# A minibinder against a DUF7698 domain-containing protein

The target is a DUF7698 domain-containing protein from Bacillota, and the sequence shown may be one domain of it.

Target sequence: MMKTNNAYFENLRQIAEKWEQEKAERKDRKAQILEAYGWDSEELKAWYEEDQAATYPIPQGACKAYRAFTNTLEHGEDEIEMNDFLWDREVDDFVDALRKAGFDSFIYTNQSTAVMENLHGFAKAGCTMTGLTTITRRERRFGEYRDEEILGIHFTL

The binder is a helical miniprotein of 92 residues.

Starting sequence: MKDKVVDIDEVLDILVDFLESLKENGVDSAKIDEKIEDLKEKFSVVKEDDVGKFLKRAAYNMLLDYKDEFEDDFDDFDEIEDLFEKFVKKLF

Predicted structure:
């Protein structure tokens, strides 16, 4: 059974929480600026410049690795399942995040048109395709848990 | 009883043959040849023959994307849908 704790992903979660706090604080400052100076002010213009410069600190590929981890736990699966597509630019960050998180493998289950691009990207990132596998995904439907068998491709990282 | 074969080479052949058929029906040869070359490169990383079974859904979606991309260039608009369905039938 896969552990529910992961130090790397917990660190990512804390970074995301800090970002949400900072975003909320910026939103509060906007409200104060609007009350004090109004919509047509130099202060509001400066706020928008600051807000535009604020960048989310986690690469999207790493976010998708974290989401794959949490979805895998929710589904009661023993290996990481990746059932979402990845843009070409996200593949390296996804693989890197799983390696940093200490995983040795994952199972790719996405069957969209991005499949071939993703398989190619994984190969270029140094992953090894080891074969077709079936995993059991525990899904919640109408308040009950049901097991579903899902076909996927196994990779070593 | 034997279902349809799920060999990766057969999946690739179906996709390539569809693209060749588009070229025979007025679609720009250079565009089609580029698609075929890209497809062969991407399939070259598939090392396990049984993965072809997994790829049937993706192959269907690729046929659909090729049909949608090139239908305006196809000489006979009614015929491309029939051609598409012919090749989909080979997958399933």
């Amino acid at each position: 059974m896969m552990k529910t704790n992961n130090a790397y992903f917990e660190n990512l979660r804390q970074i995301a929480e800090k970002w949400e706090q900072e975003k909320a604080e910026r939103k509060d400052r906007k409200a104060q600026i609007l009350e004090a100076y109004g919509w047509d002010s130099e202060e509001l213009k400066a706020w928008y410049e600051e807000d535009q410069a604020a960048t989310y600190p986690i690469p999207q590929g790493a976010c998708k690795a974290y989401r794959a981890f949490t979805n895998t736990l929710e589904h009661g699966e023993d290996e990481i399942e990746m059932n979402d597509f990845l843009w070409d630019r996200e593949v390296d960050d996804f693989v890197d995040a799983l390696r940093k998180a200490g995983f040795d493998s994952f199972i790719y289950t996405n069957q969209s048109t991005a499949v071939m691009e993703n398989l190619h990207g994984f190969a270029k990132a140094g992953c090894t395709m080891t074969g077709l596998t079936t995993i059991t995904r525990r899904e919640r439907r109408f308040g009950e848990y049901r097991d579903e068998e899902i076909l996927g491709i196994h990779f070593t990282l | 009883m034997k279902d349809k074969v799920v060999d990766i080479d057969e999946v690739l052949d179906i996709l390539v043959d569809f693209l060749e058929s588009l070229k025979e029906n007025g679609v720009d040869s250079a565009k089609i040849d580029e698609k075929i070359e890209d497809l062969k490169e991407k399939f070259s990383v598939v090392k396990e023959d049984d993965v072809g079974k997994f790829l049937k859904r993706a192959a269907y979606n690729m046929l659909l994307d090729y049909k949608d991309e090139f239908e305006d260039d196809f000489d006979d608009f009614d015929e491309i849908e029939d051609l598409f369905e012919k090749f989909v039938k080979k997958l399933f």

The site on the target combines a helical stretch from Val115 to Ala123, a loop from Thr109 to Thr113, and strands bearing Tyr108, Met129 to Leu132, and Leu151 to Ile153. The starting binder meets this surface with helix 2, helix 3 and the loop between them. Residues numbered above 100 always belong to the target.

All structures and outcomes here come from computed predictions of the interface, not from measurements. Each trial is compared with the parent sequence, the best design up to that point.

## 1. L55Q

Predicted binding by the L55Q variant falls far behind that of the parent sequence. Leu55, in binder helix 3, rests against target Met116. Glutamine is of similar size but ends in a polar amide, and with it the binder has no reliably predicted position on the target. The likely reason is that the amide must shed water in a hydrophobic setting that offers little hydrogen bonding in return. Leu55 stays.

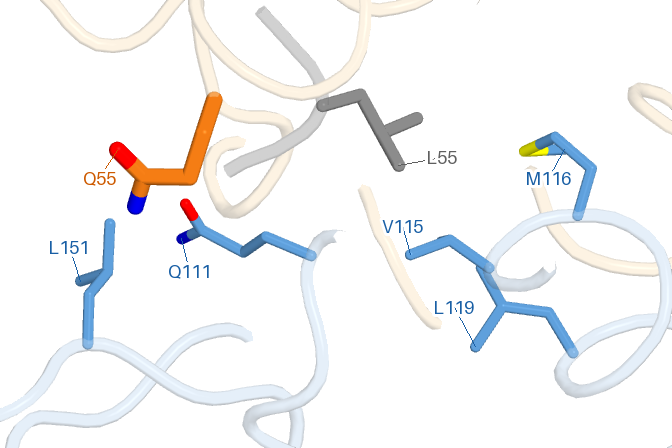
L55Q laid onto the parent's pose, with the old side chain in gray, the new one in orange, and target Gln111, Val115, Met116, Leu119 and Leu151 in blue. Only one of the repeated predictions is pictured each time, with dashes for its possible hydrogen bonds; the text counts only contacts that most of the models share.

## 2. V46E and L55Q

Relative to the parent sequence, V46E with L55Q is predicted to strongly disfavor complex formation. Val46, in the binder loop after helix 2, normally touches target Met129, while Leu55 touches Met116. With both made polar, no dependable complex emerges. Because L55Q alone has the same effect, the contribution of Glu46 cannot be read from this trial. Neither change is kept.

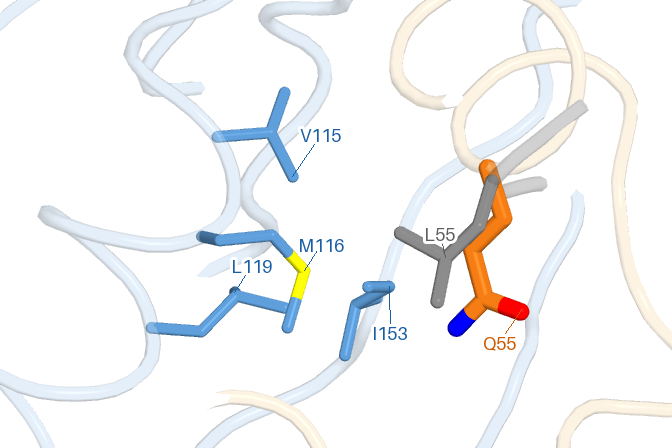
L55Q in the double variant, laid onto the parent's pose near target Val115, Met116, Leu119 and Ile153.

## 3. E48H and L64E

The computed binding outlook for E48H with L64E is positive. Binder Glu48, in the loop before helix 3, lies against target Thr130 and Gly131. His48 keeps those contacts, reaches Met129, and forms hydrogen bonds to the backbone of Met129 and Thr130. An imidazole ring can donate or accept such bonds, which suits an exposed stretch of strand.

Position 64, in binder helix 3, has no persistent contact with the target as either leucine or glutamate. Histidine offers the more visible explanation, but the trial does not separate the changes. Both enter the parent sequence.

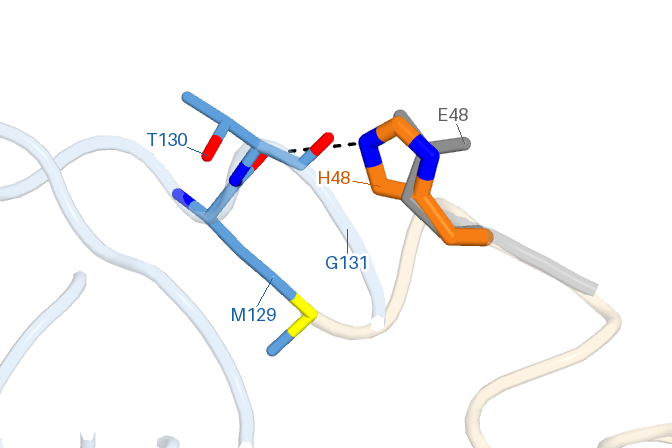
E48H beside target Met129, Thr130 and Gly131.

## 4. V46N

Modelled binding by the V46N variant trails that of the parent sequence. Binder Asn46 still meets target Met129, but presents an amide where valine presents hydrocarbon, probably a poorer match for methionine. Elsewhere, binder Val51 gains contact with Met129, and binder Met62 takes over from Asn61 against target Thr113. These adjustments evidently do not compensate, and Val46 remains.

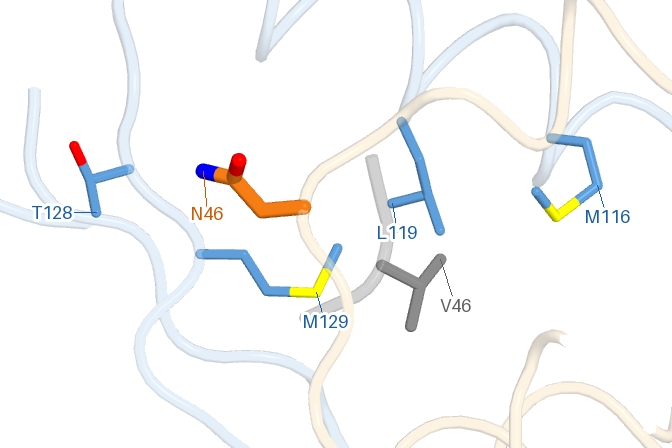
V46N with target Met116, Leu119, Thr128 and Met129.

## 5. V45I

Relative to the parent sequence, V45I is expected to disfavor complex formation. Val45, in binder helix 2, sits against target His120 and Ala123, and isoleucine touches the same residues. The contacts therefore do not explain the loss, although the space between the helices may be too tight for an extra carbon. Valine is retained.

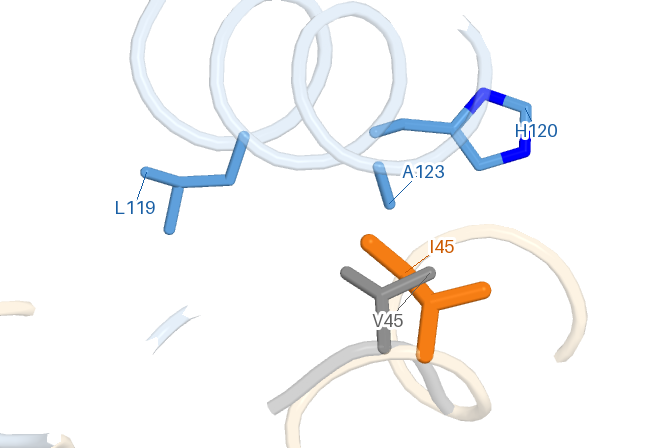
V45I facing target Leu119, His120 and Ala123.

## 6. V46R

For V46R, the predicted binding outlook is negative. Where valine nestles against target Met129, arginine only grazes it. Nearby binder residues also lose target partners: Lys42 leaves His120, Val45 leaves Ala123, and Val51 leaves Ile153. Farther along, binder Ala58 gains a backbone hydrogen bond to Gln111, and Met62 reaches Thr113. A long, charged side chain appears to unsettle the hydrophobic packing around the loop, and the change is dropped.

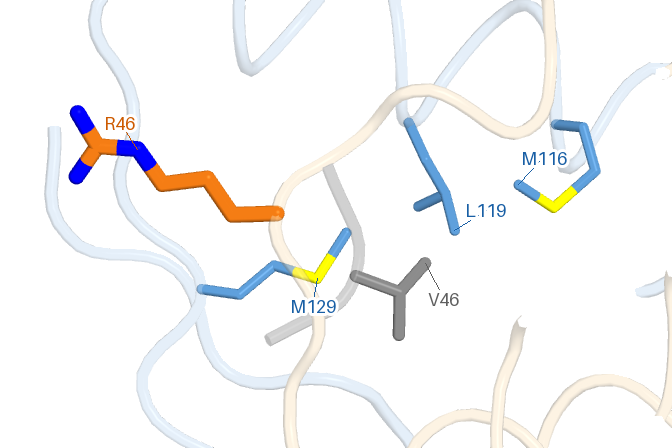
V46R near target Met116, Leu119 and Met129.

## 7. F54S

Computed binding by the F54S variant lies far below that of the parent sequence. Phe54, in binder helix 3, fits among target Tyr108, Thr109, Gln111, Leu132, Leu151, Gly152 and Ile153, and its backbone hydrogen-bonds to Gln111. With serine, the binder cannot be placed with confidence. A small hydroxyl side chain presumably leaves empty the space through which the aromatic ring joins these separate target segments. Phe54 stays.

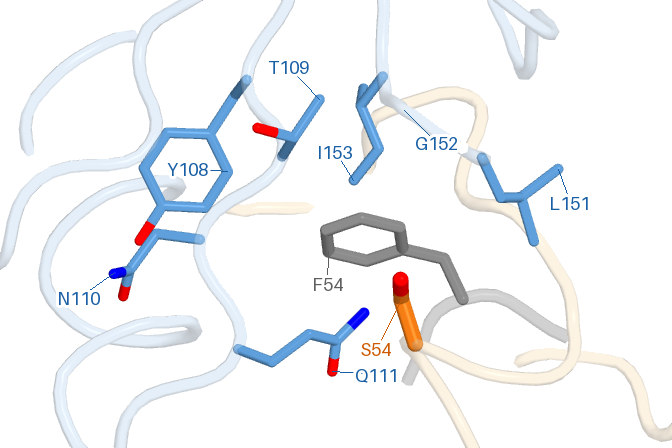
F54S laid onto the parent's pose among target Tyr108 to Gln111 and Leu151 to Ile153.

## 8. L55G

Compared with the parent sequence, L55G is predicted to strongly disfavor complex formation. Glycine removes the binder side chain that meets target Met116, and no convincing bound arrangement is found. Its flexibility may also weaken helix 3. Taken with L55Q, the result suggests that this position needs both bulk and nonpolar character. Leucine is kept.

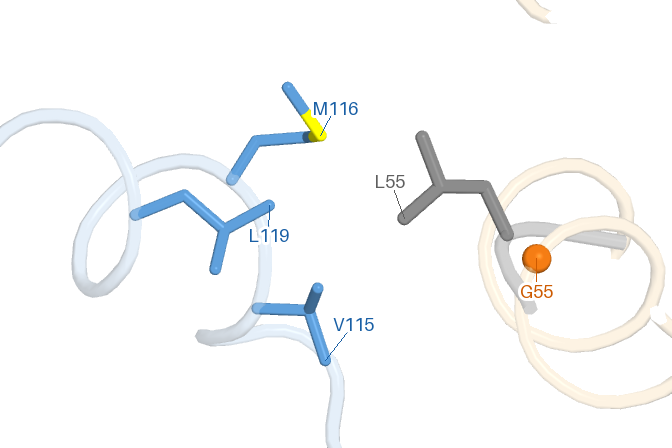
L55G laid onto the parent's pose beside target Val115, Met116 and Leu119.

## 9. V46Y

The modelled binding outlook for V46Y is about neutral. Binder Tyr46 preserves the contact with target Met129 and extends to Leu119. Binder Met62 also gains contact with Thr113, while Asp38 comes close to the like charge of target Glu117, which may offset the added packing. Since tyrosine is tolerated where asparagine and arginine are not, hydrophobic surface seems to matter more here than size. Without a clear gain, the parent sequence keeps Val46.

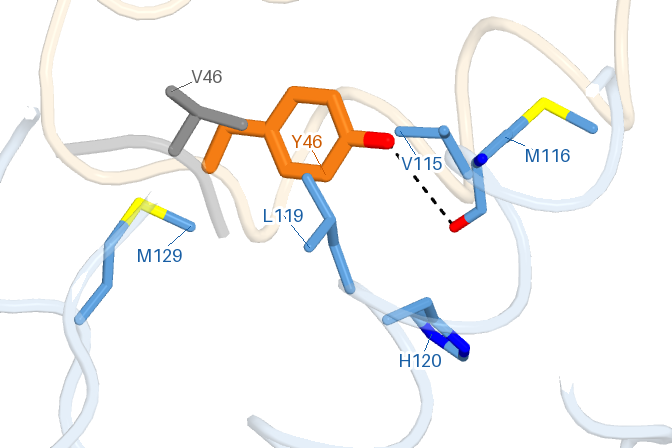
V46Y with target Val115, Met116, Leu119, His120 and Met129.

## 10. F43M

Predicted binding by the F43M variant surpasses that of the parent sequence. In binder helix 2, phenylalanine and methionine both lean on target Met116, and the only other difference is that binder Asn61 loses touch with Thr113. The contacts alone do not account for the gain. One possibility is that a flexible, unbranched side chain adapts to Met116 better than a rigid ring. Met43 is carried forward.

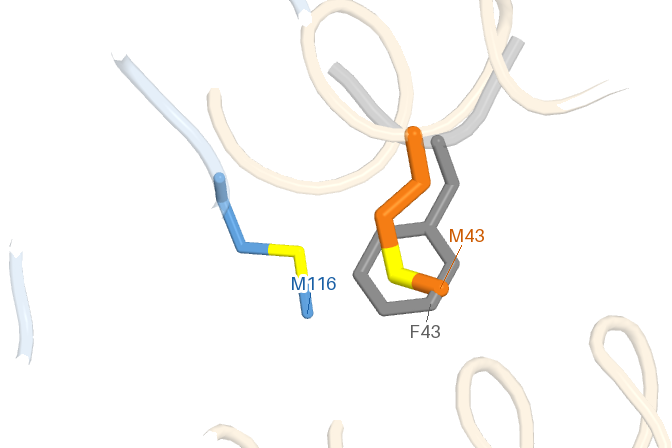
F43M next to target Met116.

## 11. K53N

Relative to the parent sequence, K53N is computed to disfavor complex formation. Lys53, in binder helix 3, lies along target Leu132, whereas the shorter asparagine makes no lasting contact. Although lysine is charged at its tip, its methylene chain can cover a hydrophobic neighbor, and this is probably what is lost. Binder Val45 also parts from Leu119, and Asp38 approaches the negative charge of target Glu117. Lys53 remains.

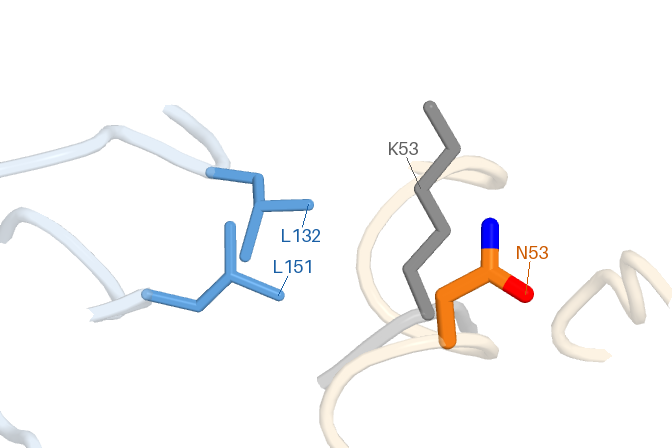
K53N beside target Leu132 and Leu151.

## 12. V5E

The expected binding outlook for V5E is roughly neutral. Position 5 lies in a loop near the binder's amino terminus, where neither valine nor glutamate steadily engages the target. Binder Val45 loses its contact with target Leu119 at no evident cost. The new charge is probably too far from the interface to matter, and the change is not adopted.

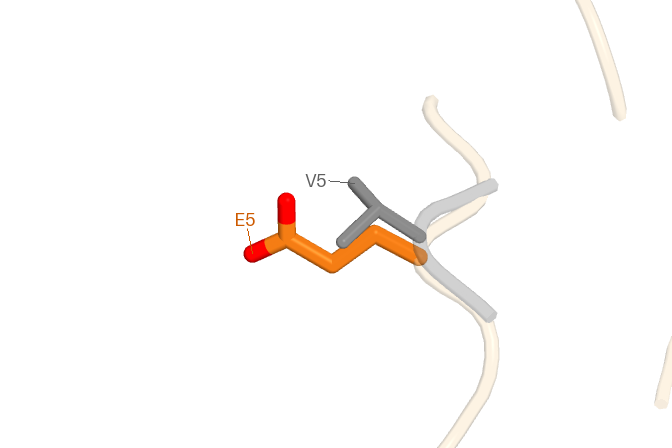
V5E, with no target residue close enough to be drawn.

## 13. D65S

Modelled binding by the D65S variant resembles that of the parent sequence. Aspartate and serine at this position of binder helix 3 both merely brush target Thr113, so the carboxylate appears to contribute little. The contact between binder Val45 and target Leu119 again disappears without a clear penalty. Asp65 stays.

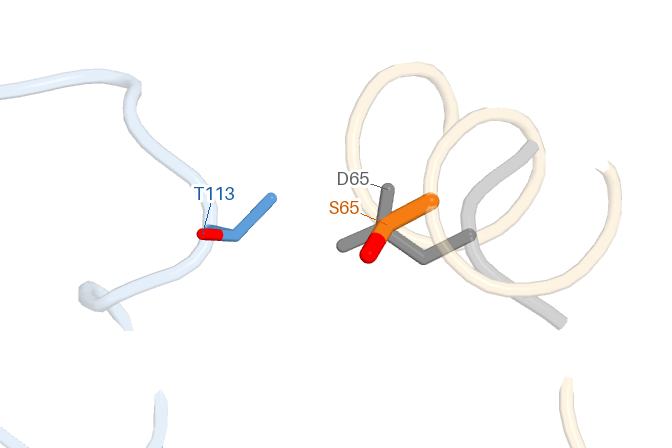
D65S near target Thr113.

## 14. D7S and G52A

Relative to the parent sequence, D7S with G52A is predicted to favor complex formation. Neither position 7, in a binder loop, nor position 52, in helix 3, holds a stable contact with the target before or after. Near position 52, however, binder Asp50 gains a hydrogen bond to the backbone of Leu132, and Lys53 reaches Leu151. In helix 2, Lys42 loses target Met116 and Val45 loses Leu119.

Alanine favors a helix more than glycine does and may steady the start of helix 3, but neither change is tested alone, so the gain belongs to the pair. Both are carried forward.

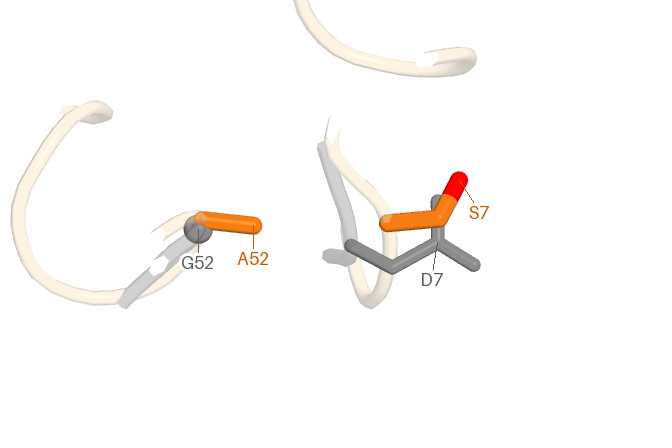
D7S and G52A, with no target residue near enough to be drawn.

## 15. K42N

For K42N, the computed binding outlook is positive. Lys42, in binder helix 2, touches target Glu117 and His120; asparagine keeps both and adds Met116. In helix 3, binder Ala58 gains a backbone hydrogen bond to Gln111, and Met62 meets Thr113. Giving up a positive charge beside a glutamate might seem costly, but the lysine shows no salt bridge to it. The shorter side chain may let both helices settle more closely onto the target. Asn42 joins the parent sequence.

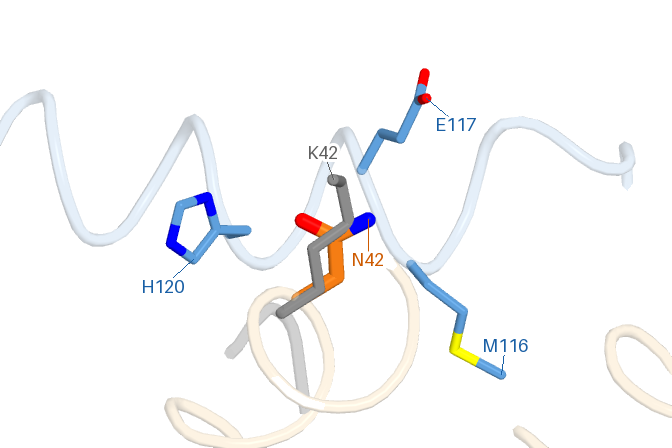
K42N facing target Met116, Glu117 and His120.

## 16. N42K and F84Y

Predicted binding by the variant with N42K and F84Y trails that of the parent sequence. Binder Lys42 touches target Met116, Glu117 and His120, just as asparagine does, and position 84, in binder helix 4, has no sustained target contact with either ring. The contacts offer no explanation. Given trial 15, the return to lysine could account for the loss, leaving the effect of Tyr84 uncertain. Both changes are discarded.

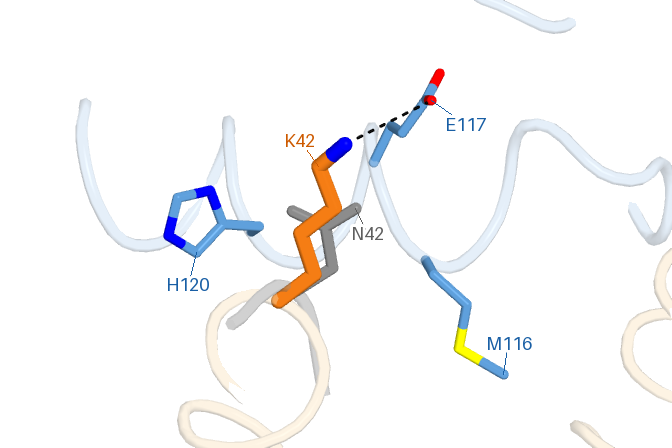
N42K with target Met116, Glu117 and His120.

## 17. M43F

Compared with the parent sequence, M43F is expected to strongly disfavor complex formation. The restored ring meets target Met116 as methionine does, but neighboring binder Asn42 loses contact with Glu117. The direction agrees with trial 10, yet the difference is larger. Perhaps the fit reached after D7S, G52A and K42N leaves less room for a rigid ring, so that the same exchange costs more in this setting. Met43 is retained.

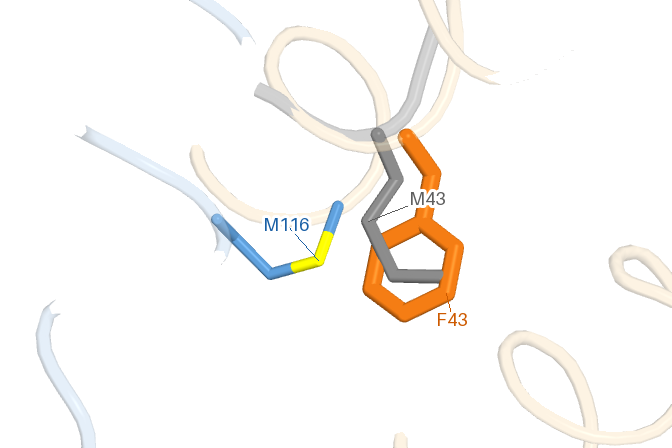
M43F next to target Met116.

## 18. A58E

The predicted binding outlook for A58E is strongly negative. Ala58, in binder helix 3, sits against target Val115 while its backbone hydrogen-bonds to Gln111. With glutamate, no trustworthy placement of the binder is found. The helix probably passes too close to the target here to accommodate a longer, charged side chain, although size and charge are not tested separately. Ala58 stays.

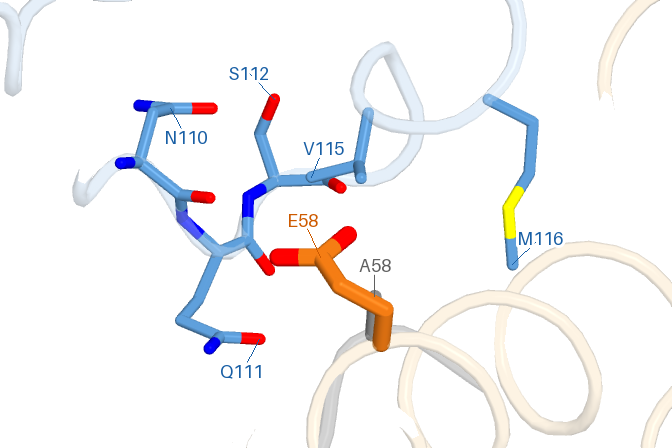
A58E laid onto the parent's pose among target Asn110, Gln111, Ser112, Val115 and Met116.

## The resulting design

The best design is that of trial 15, which carries D7S, K42N, F43M, E48H, G52A and L64E. Its predicted binding is far better than that of the starting design, and its interface is modelled with confidence.

Final sequence: MKDKVVSIDEVLDILVDFLESLKENGVDSAKIDEKIEDLKENMSVVKHDDVAKFLKRAAYNMLEDYKDEFEDDFDDFDEIEDLFEKFVKKLF

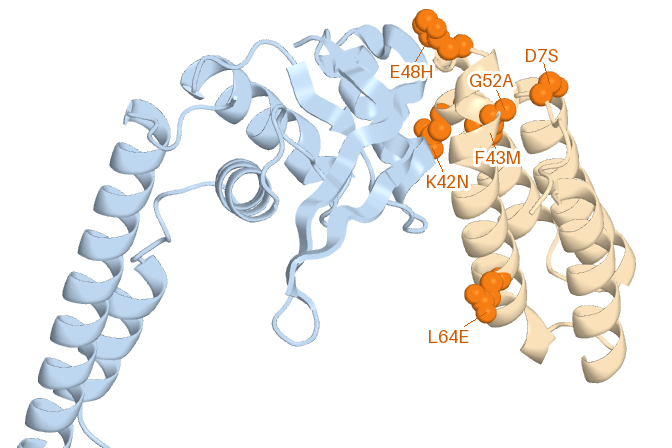
The whole final complex, with the target in pale blue, the binder in pale orange, and side chains that differ from the start as orange spheres.

## What this target wants from a binder

The predictions favor a hydrophobic center on binder helix 3: an aromatic ring at position 54 between the target's loop and strands, leucine at 55 against Met116, and a small alanine at 58 against Val115. At its edge, the long side chain of binder Lys53 covers Leu132 and Leu151, while hydrogen bonds link binder Phe54, Ala58 and Asn61 to target Gln111.

Along the target's helical stretch, they favor asparagine over lysine at binder position 42, methionine over phenylalanine at 43, and valine over isoleucine at 45. In the following binder loop, valine or tyrosine at 46 supplies hydrophobic surface for Met129. Binder His48, which hydrogen-bonds to the target backbone, and Ala52 are favored too, though each only in company with a second change.

The changes to avoid, on these predictions, are polar or very small side chains at binder positions 54 and 55, glutamate at 58, a return to phenylalanine at 43, asparagine or arginine at 46, and shortening Lys53 to asparagine. The single changes tried at outlying positions 5 and 65 make little predicted difference.